Biochemist: How does the starting nanobody sit on its target, a DUF6894 domain-containing protein from Hyphomicrobiales?

Target: MKRYYFDLYNGDGLVSDENGQLFESPEQARAEAIRILHDIARDEMPDRDLVKITLKMRDTGGTQVLEASLTLNAAWTA

Starting nanobody: QVQLQESGGGLVQSGGSLRLSCAASRNIFSNLFVGWYRQAPGNQRELVASIIPRSYISYVDSVKGRFTISRDIAENTVYLQMNSLNPEDTAVYYCKGQKLGSDDVDDYWGKGTQVTVSS

Modelled complex:
Amino acid sequence: MKRYYFDLYNGDGLVSDENGQLFESPEQARAEAIRILHDIARDEMPDRDLVKITLKMRDTGGTQVLEASLTLNAAWTA
Amino acid sequence: QVQLQESGGGLVQSGGSLRLSCAASRNIFSNLFVGWYRQAPGNQRELVASIIPRSYISYVDSVKGRFTISRDIAENTVYLQMNSLNPEDTAVYYCKGQKLGSDDVDDYWGKGTQVTVSS
Repeated sequence: MKRYYFDLYNGDGLVSDENGQLFESPEQARAEAIRILHDIARDEMPDRDLVKITLKMRDTGGTQVLEASLTLNAAWTA
Repeated sequence: QVQLQESGGGLVQSGGSLRLSCAASRNIFSNLFVGWYRQAPGNQRELVASIIPRSYISYVDSVKGRFTISRDIAENTVYLQMNSLNPEDTAVYYCKGQKLGSDDVDDYWGKGTQVTVSS
């Protein structure tokens, strides 16, 4: 079991994970990171035409080991 | 505009229990940070309990096993059940929520509710 930390970025805003969560593998932690992004996008997506929400996964040493982003880019074409 | 309002504080004897509530004017407690902080006179505000994305719950060591944070998303309310209270738990308790802004993260704080534990 290893502990991983998930920090959320939205522009200049940061939500730091001070406690982390235990996972049996980094693959399980990655899957959780992606589910976190999905749930946030579903419930919290900013009302803008260009949005990038980024989740950074850190190990206990403070090293970033994964970065995952969701991007929305909407533009009128007519 | 989101507003948070705590209730349920008061005076209680050591060993007693209190349940704090934090009501939001609209739903902000679904998938970002929500938590309880406390501040005793002369001290900095400290995180006591939190719920973070995917309903992961954390407590500061001094309250583990005694306090329980929960939320009711349908009622826009977060709770802190405090059991086995001791005088060192005396503080003003604040709830905090976070919501994504346009290009930042917005923090929302309640005004606080006093909890006083007598010996």

Structural biologist: All structures and binding effects here are computed, so none should be taken as an experimental result. Numbering runs sequentially along each chain. In the binder's CDR1, L32 rests on the target's helical I40. In CDR2, P53 and R54 lie against target I36, and R54 forms salt bridges to target E32 and D39. In CDR3, D103 and D104 pair backbones with target D12 and N10, while V105 covers target G13 and V15. This is our first reference, the best design so far, on which each mutant is built.

Biochemist: What happens with binder mutations R54→I, G101→D and D103→Q?

Structural biologist: They are predicted to be damaging. The mutant has no reliable placement, so explanations are inferences, but isoleucine cannot keep R54's salt bridges to target E32 and D39.

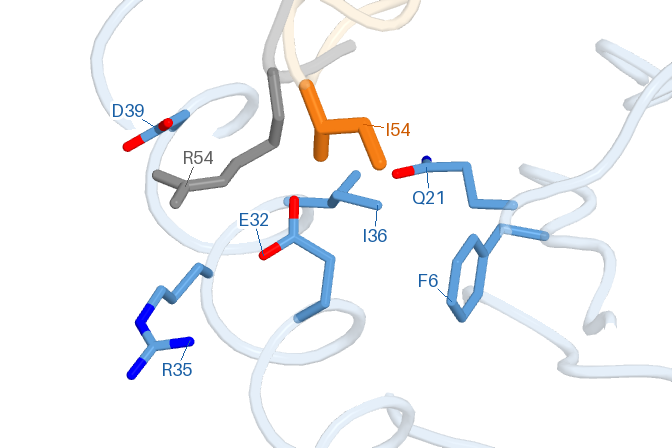
R54→I overlaid on the reference pose near target E32, I36 and D39, with the old side chain gray, the new orange and target residues blue. Throughout, dashed lines are the polar contacts of just the one model drawn; the discussion ignores those that don't recur across predictions.

Biochemist: And S30→T with V105→Q?

Structural biologist: That pair is computed to be unfavorable. S30 only grazes target D43 and E44, whereas V105 sits on target G13 and V15. Polar glutamine may suit that patch poorly, though its position is uncertain.

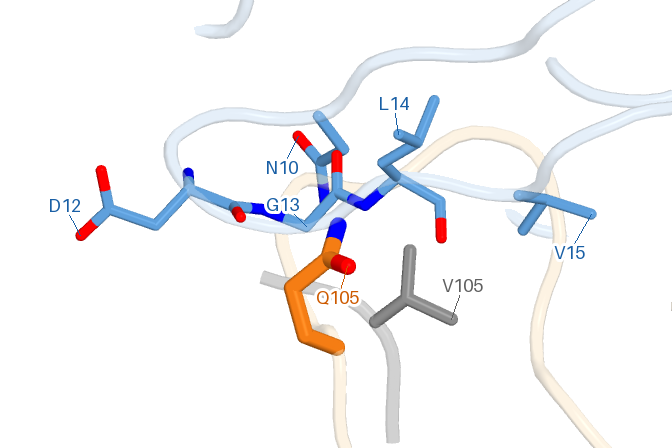
V105→Q overlaid on the reference pose beside target G13 and V15.

Biochemist: What about Y56→H, D104→Y and V105→S?

Structural biologist: Together they are predicted to be damaging, and no clear pose emerges. Smaller side chains could weaken the packing of Y56 on target Q21 and of V105 on target V15.

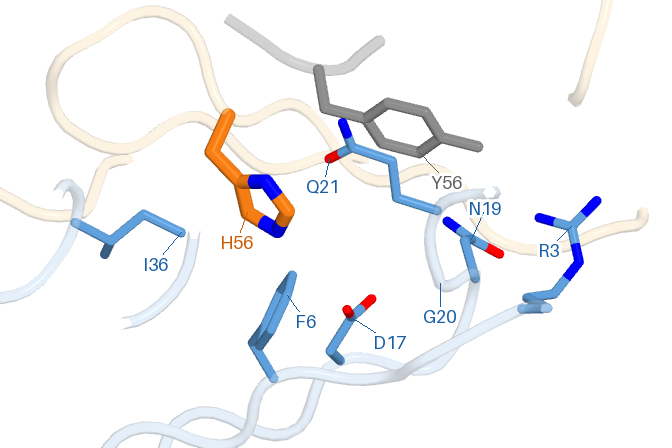
Y56→H near target F6, D17 and Q21.

Biochemist: How do S58→L, L100→F and D104→L fare?

Structural biologist: This mutant is computed to be unfavorable. In the reference, L100 and the D104 backbone both engage target N10. Added hydrophobic bulk might disturb that fit, but the new contacts are unresolved.

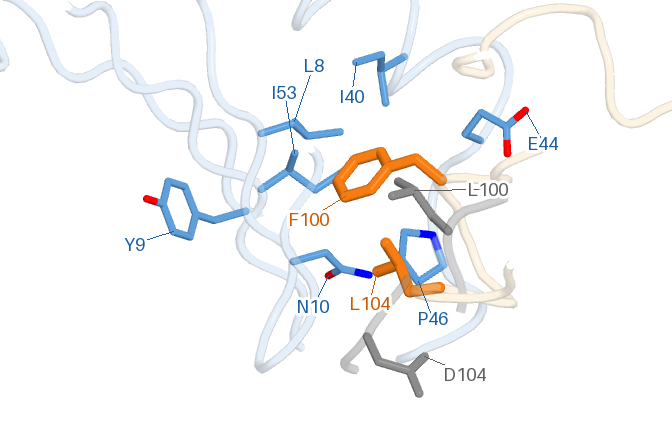
L100→F and D104→L overlaid on the reference pose near target N10, E44 and P46.

Biochemist: And S30→L, I52→A and V105→N?

Structural biologist: They are predicted to be damaging, with no dependable geometry. S30 and I52 hardly reach the target, so losing valine's nonpolar contact with target V15 is a plausible cause.

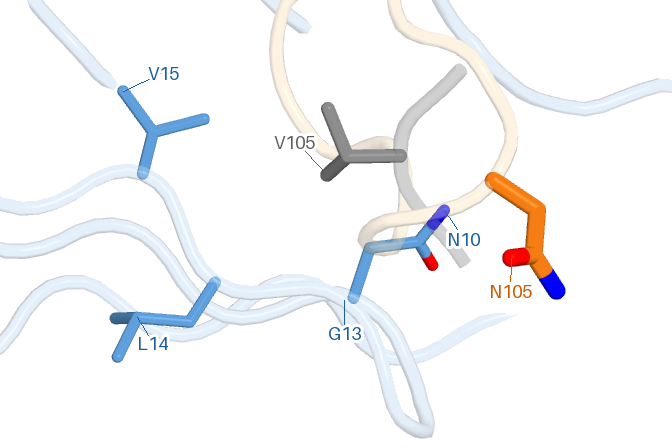
V105→N overlaid on the reference pose beside target G13 and V15.

Biochemist: What of L32→H with V105→L?

Structural biologist: The combination is computed to be unfavorable. Histidine may match target I40 less well than leucine does, and position 105 may need valine's shape as well as its hydrophobicity. Neither new residue can be placed reliably.

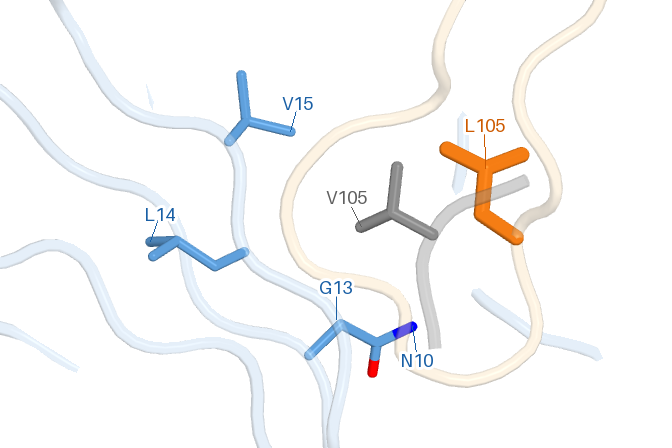
V105→L overlaid on the reference pose near target G13, L14 and V15.

Biochemist: And L32→Q with S58→R?

Structural biologist: These are predicted to be damaging. The arrangement is uncertain, but glutamine replaces a hydrophobic partner for target I40, and arginine may crowd target N19, where serine fits.

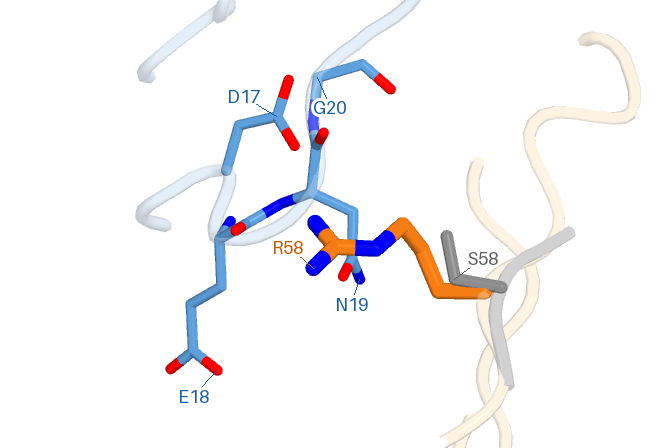
S58→R overlaid on the reference pose beside target D17, E18, N19 and G20.

Biochemist: What do I52→M and G101→T do?

Structural biologist: They are predicted to be strongly advantageous, and this mutant becomes the reference. Residue 52 shifts its light contacts from target D17 and Q21 to the nonpolar F6, V15 and I36. T101 keeps the backbone hydrogen bond to target N10. Elsewhere, binder F33, Y37 and P53 gain contacts with target V15, E18 and D39, respectively. N31 loses its hydrogen bond to target D43, and R54 leaves both target E32 and the like-charged R35. The interface seems to resettle, though neither mutation can be credited alone.

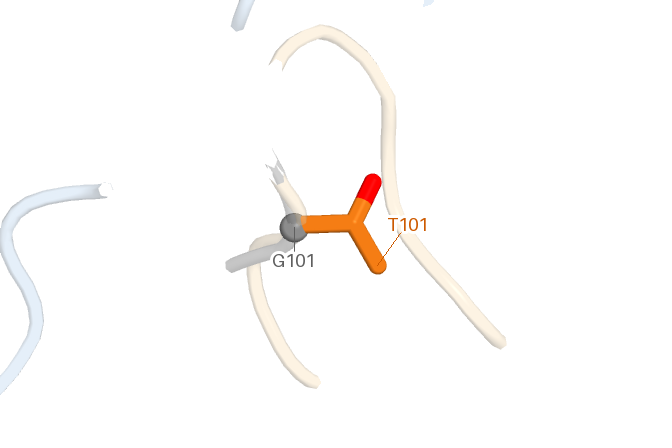
G101→T, with no target residue near enough to be drawn.

Biochemist: From there, what about L32→Q and S55→T?

Structural biologist: They are computed to be highly unfavorable, leaving no trustworthy pose. L32 now nestles against target L8, I40 and E44, a largely nonpolar site that probably disfavors glutamine. S55's hydrogen bond to target R35 may also suffer.

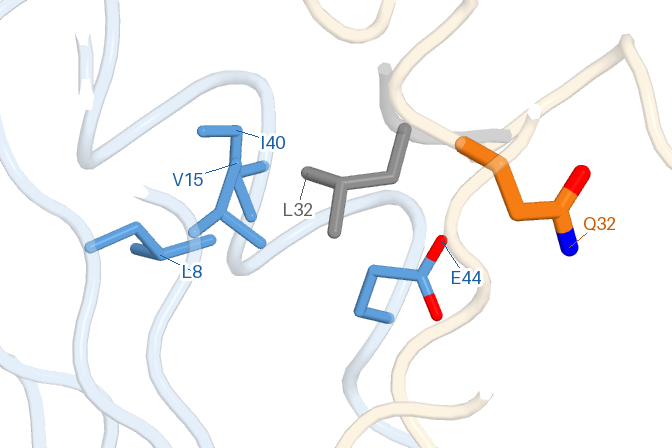
L32→Q among target L8, V15, I40 and E44.

Biochemist: And S30→R, K99→R and V105→T?

Structural biologist: That set is predicted to be severely damaging. S30 and K99 make only glancing contacts, while threonine would bring a hydroxyl to V105's patch on target G13 and V15. Without a settled structure, that explanation is tentative.

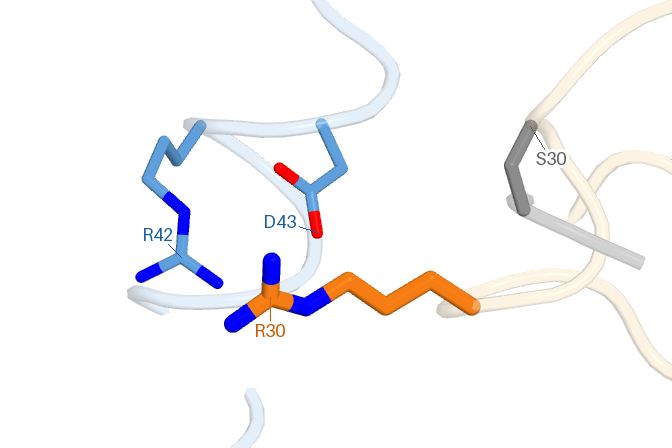
S30→R near target R42 and D43.

Biochemist: How about Y56→R, I57→Y and K99→Y?

Structural biologist: They are computed to be unfavorable. Y56 lies against target F6, D17, Q21, E32 and I36. Arginine forms a salt bridge to D17 and still touches Q21, but gives up the rest. Residue 57 loses its backbone hydrogen bond to target Q21, Y99 finds no steady partner, and the binder framework releases target E18. New salt bridges, including R54's to target E32, apparently cannot compensate.

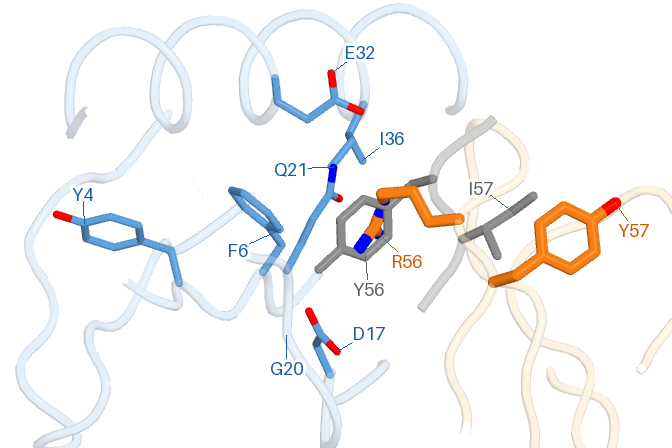
Y56→R and I57→Y near target F6, D17, Q21 and I36.

Biochemist: What follows from L32→E and D104→G?

Structural biologist: They are predicted to be very damaging, and the binding mode is unclear. Glutamate would put a charge beside target L8 and I40, while glycine could loosen the backbone that pairs with target N10.

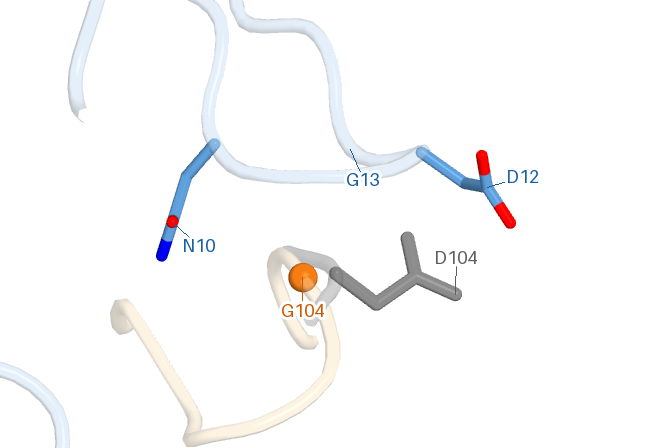
D104→G beside target N10, D12 and G13.

Biochemist: And F33→Y, R54→S and S55→I?

Structural biologist: This mutant is computed to be strongly unfavorable. Its contacts cannot be assigned, but serine cannot reproduce R54's salt bridge, now to target D43, and isoleucine lacks a hydroxyl to offer target R35.

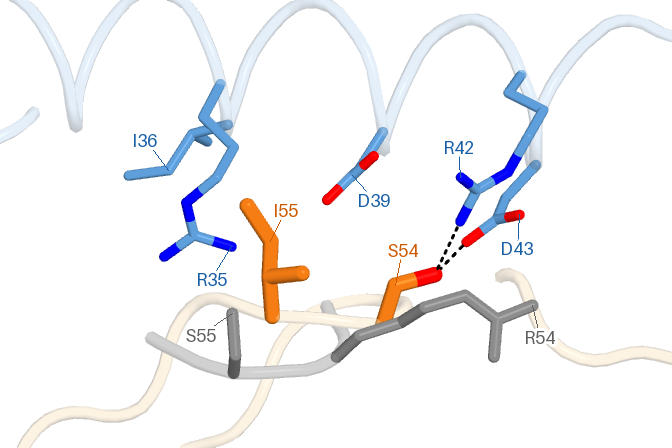
R54→S and S55→I near target R35, D39 and D43.

Biochemist: What about N31→D with R54→Q?

Structural biologist: The pair is predicted to be highly damaging, with no convincing placement. Adding a negative charge near target E44 while removing a positive one near target D43 probably suits this acidic helix badly.

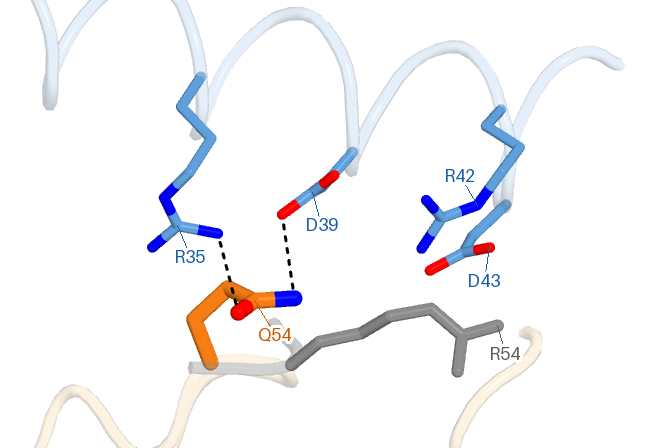
R54→Q near target D39, R42 and D43.

Biochemist: And S30→R, N31→L and S58→T?

Structural biologist: These are computed to be favorable, and all are carried forward. R30 now leans on target D43, and T58 fits against target N19 and G20, where the serines only brushed the surface. That may outweigh L31's reduced contact with target E44. S30→R also appears in an earlier losing mutant, so its accompanying mutations seem to matter.

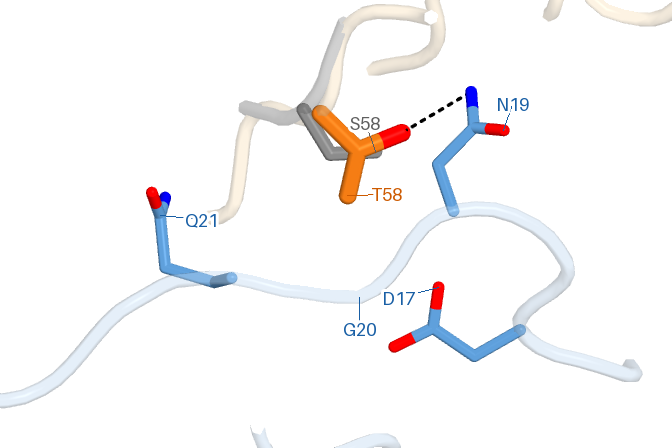
S58→T beside target D17, N19, G20 and Q21.

Biochemist: How do L32→P, Y56→W and D104→V compare with that reference?

Structural biologist: They are predicted to be severely damaging. Proline could distort the loop at target L8 and I40, tryptophan lacks tyrosine's hydroxyl for target D17, and valine cannot replace D104's hydrogen bond to the target's G13 backbone. No firm pose separates these possibilities.

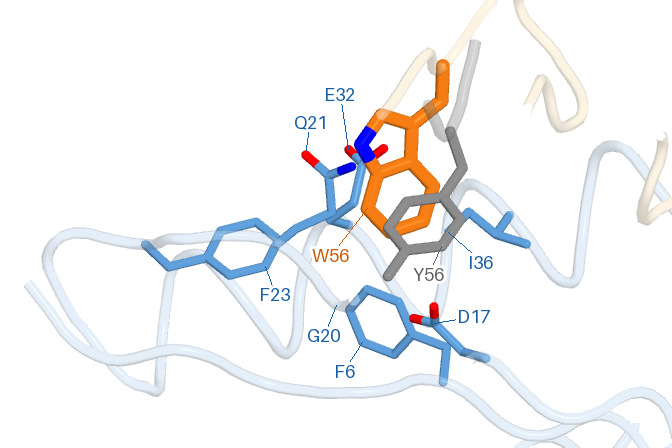
Y56→W among target F6, D17, Q21 and I36.

Biochemist: And L100→M with V105→I?

Structural biologist: Although conservative, they are computed to be very unfavorable. Residue 100 trades target E44 and P46 for target L8, Y9 and I53, while residue 105 trades target V15 for N10 and L14. Binder D104 loses its backbone pairing with target N10, suggesting that CDR3 slips out of alignment.

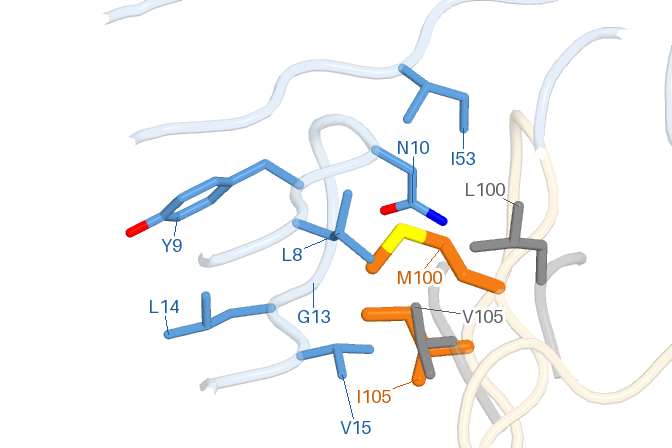
L100→M and V105→I near target L8, N10, L14 and V15.

Biochemist: What of L31→P and R54→N?

Structural biologist: They are predicted to be strongly damaging, and the pose is undetermined. Short, neutral asparagine cannot form the salt bridge to target D43. L31 scarcely meets the target, but proline could reshape CDR1.

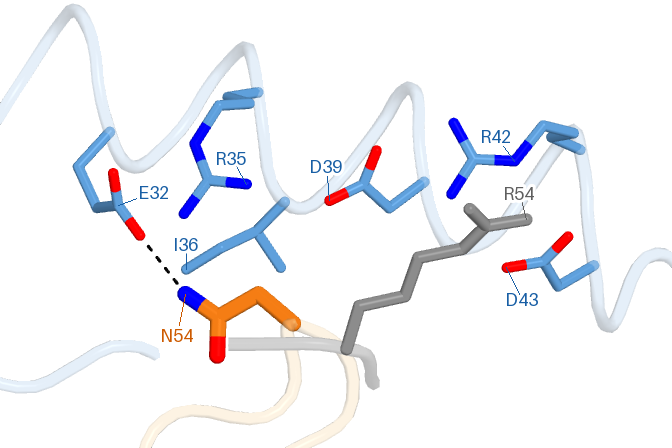
R54→N near target D39, R42 and D43.

Biochemist: And I57→T with D107→E?

Structural biologist: This mutant is predicted to be advantageous and becomes the reference. Residue 57 keeps its backbone hydrogen bond to target Q21, and residue 107 has no steady target contact before or after. The contacts do not explain the gain.

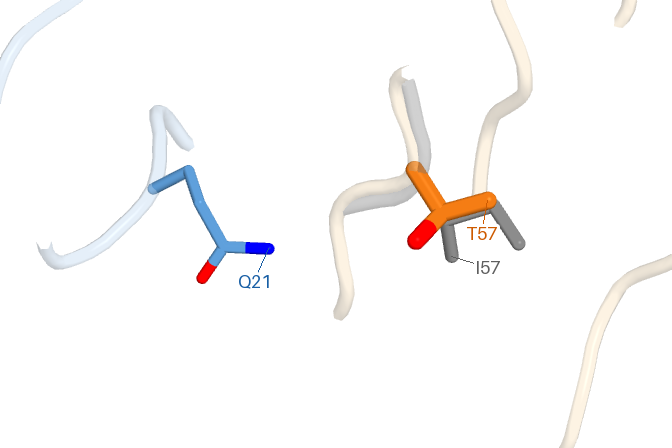
I57→T beside target Q21.

Biochemist: Which design is best overall?

Structural biologist: That one, predicted to be far more favorable than the start, with a confidently modelled interface. It carries S30→R, N31→L, I52→M, I57→T, S58→T, G101→T and D107→E.

Its sequence is: QVQLQESGGGLVQSGGSLRLSCAASRNIFRLLFVGWYRQAPGNQRELVASIMPRSYTTYVDSVKGRFTISRDIAENTVYLQMNSLNPEDTAVYYCKGQKLTSDDVDEYWGKGTQVTVSS

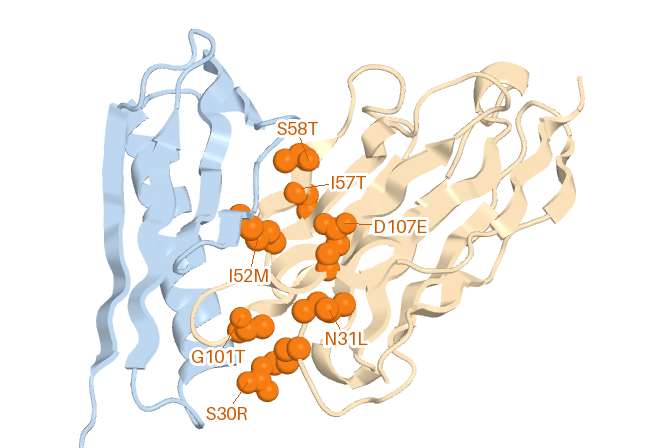
The whole final complex, with the target pale blue, the binder pale orange and side chains that differ from the start as orange spheres.

Biochemist: So what does this target want from a binder?

Structural biologist: The predictions favor a nonpolar center, with binder L32, F33, M52 and P53 covering target L8, V15, I36 and I40. They favor tyrosine at 56, combining broad packing with a hydrogen bond to target D17, and arginines at 30 and 54 beside the helix's acidic D43. In CDR3, they favor leucine at 100 and valine at 105, flanking backbone bonds to target N10 and D12. Threonine fits at 57, 58 and 101.

They argue against polar residues or proline at 32, removing the charge at 54, and replacing Y56, D104 or V105, even with similar residues. Because every mutant combines mutations, these preferences for individual positions remain inferences.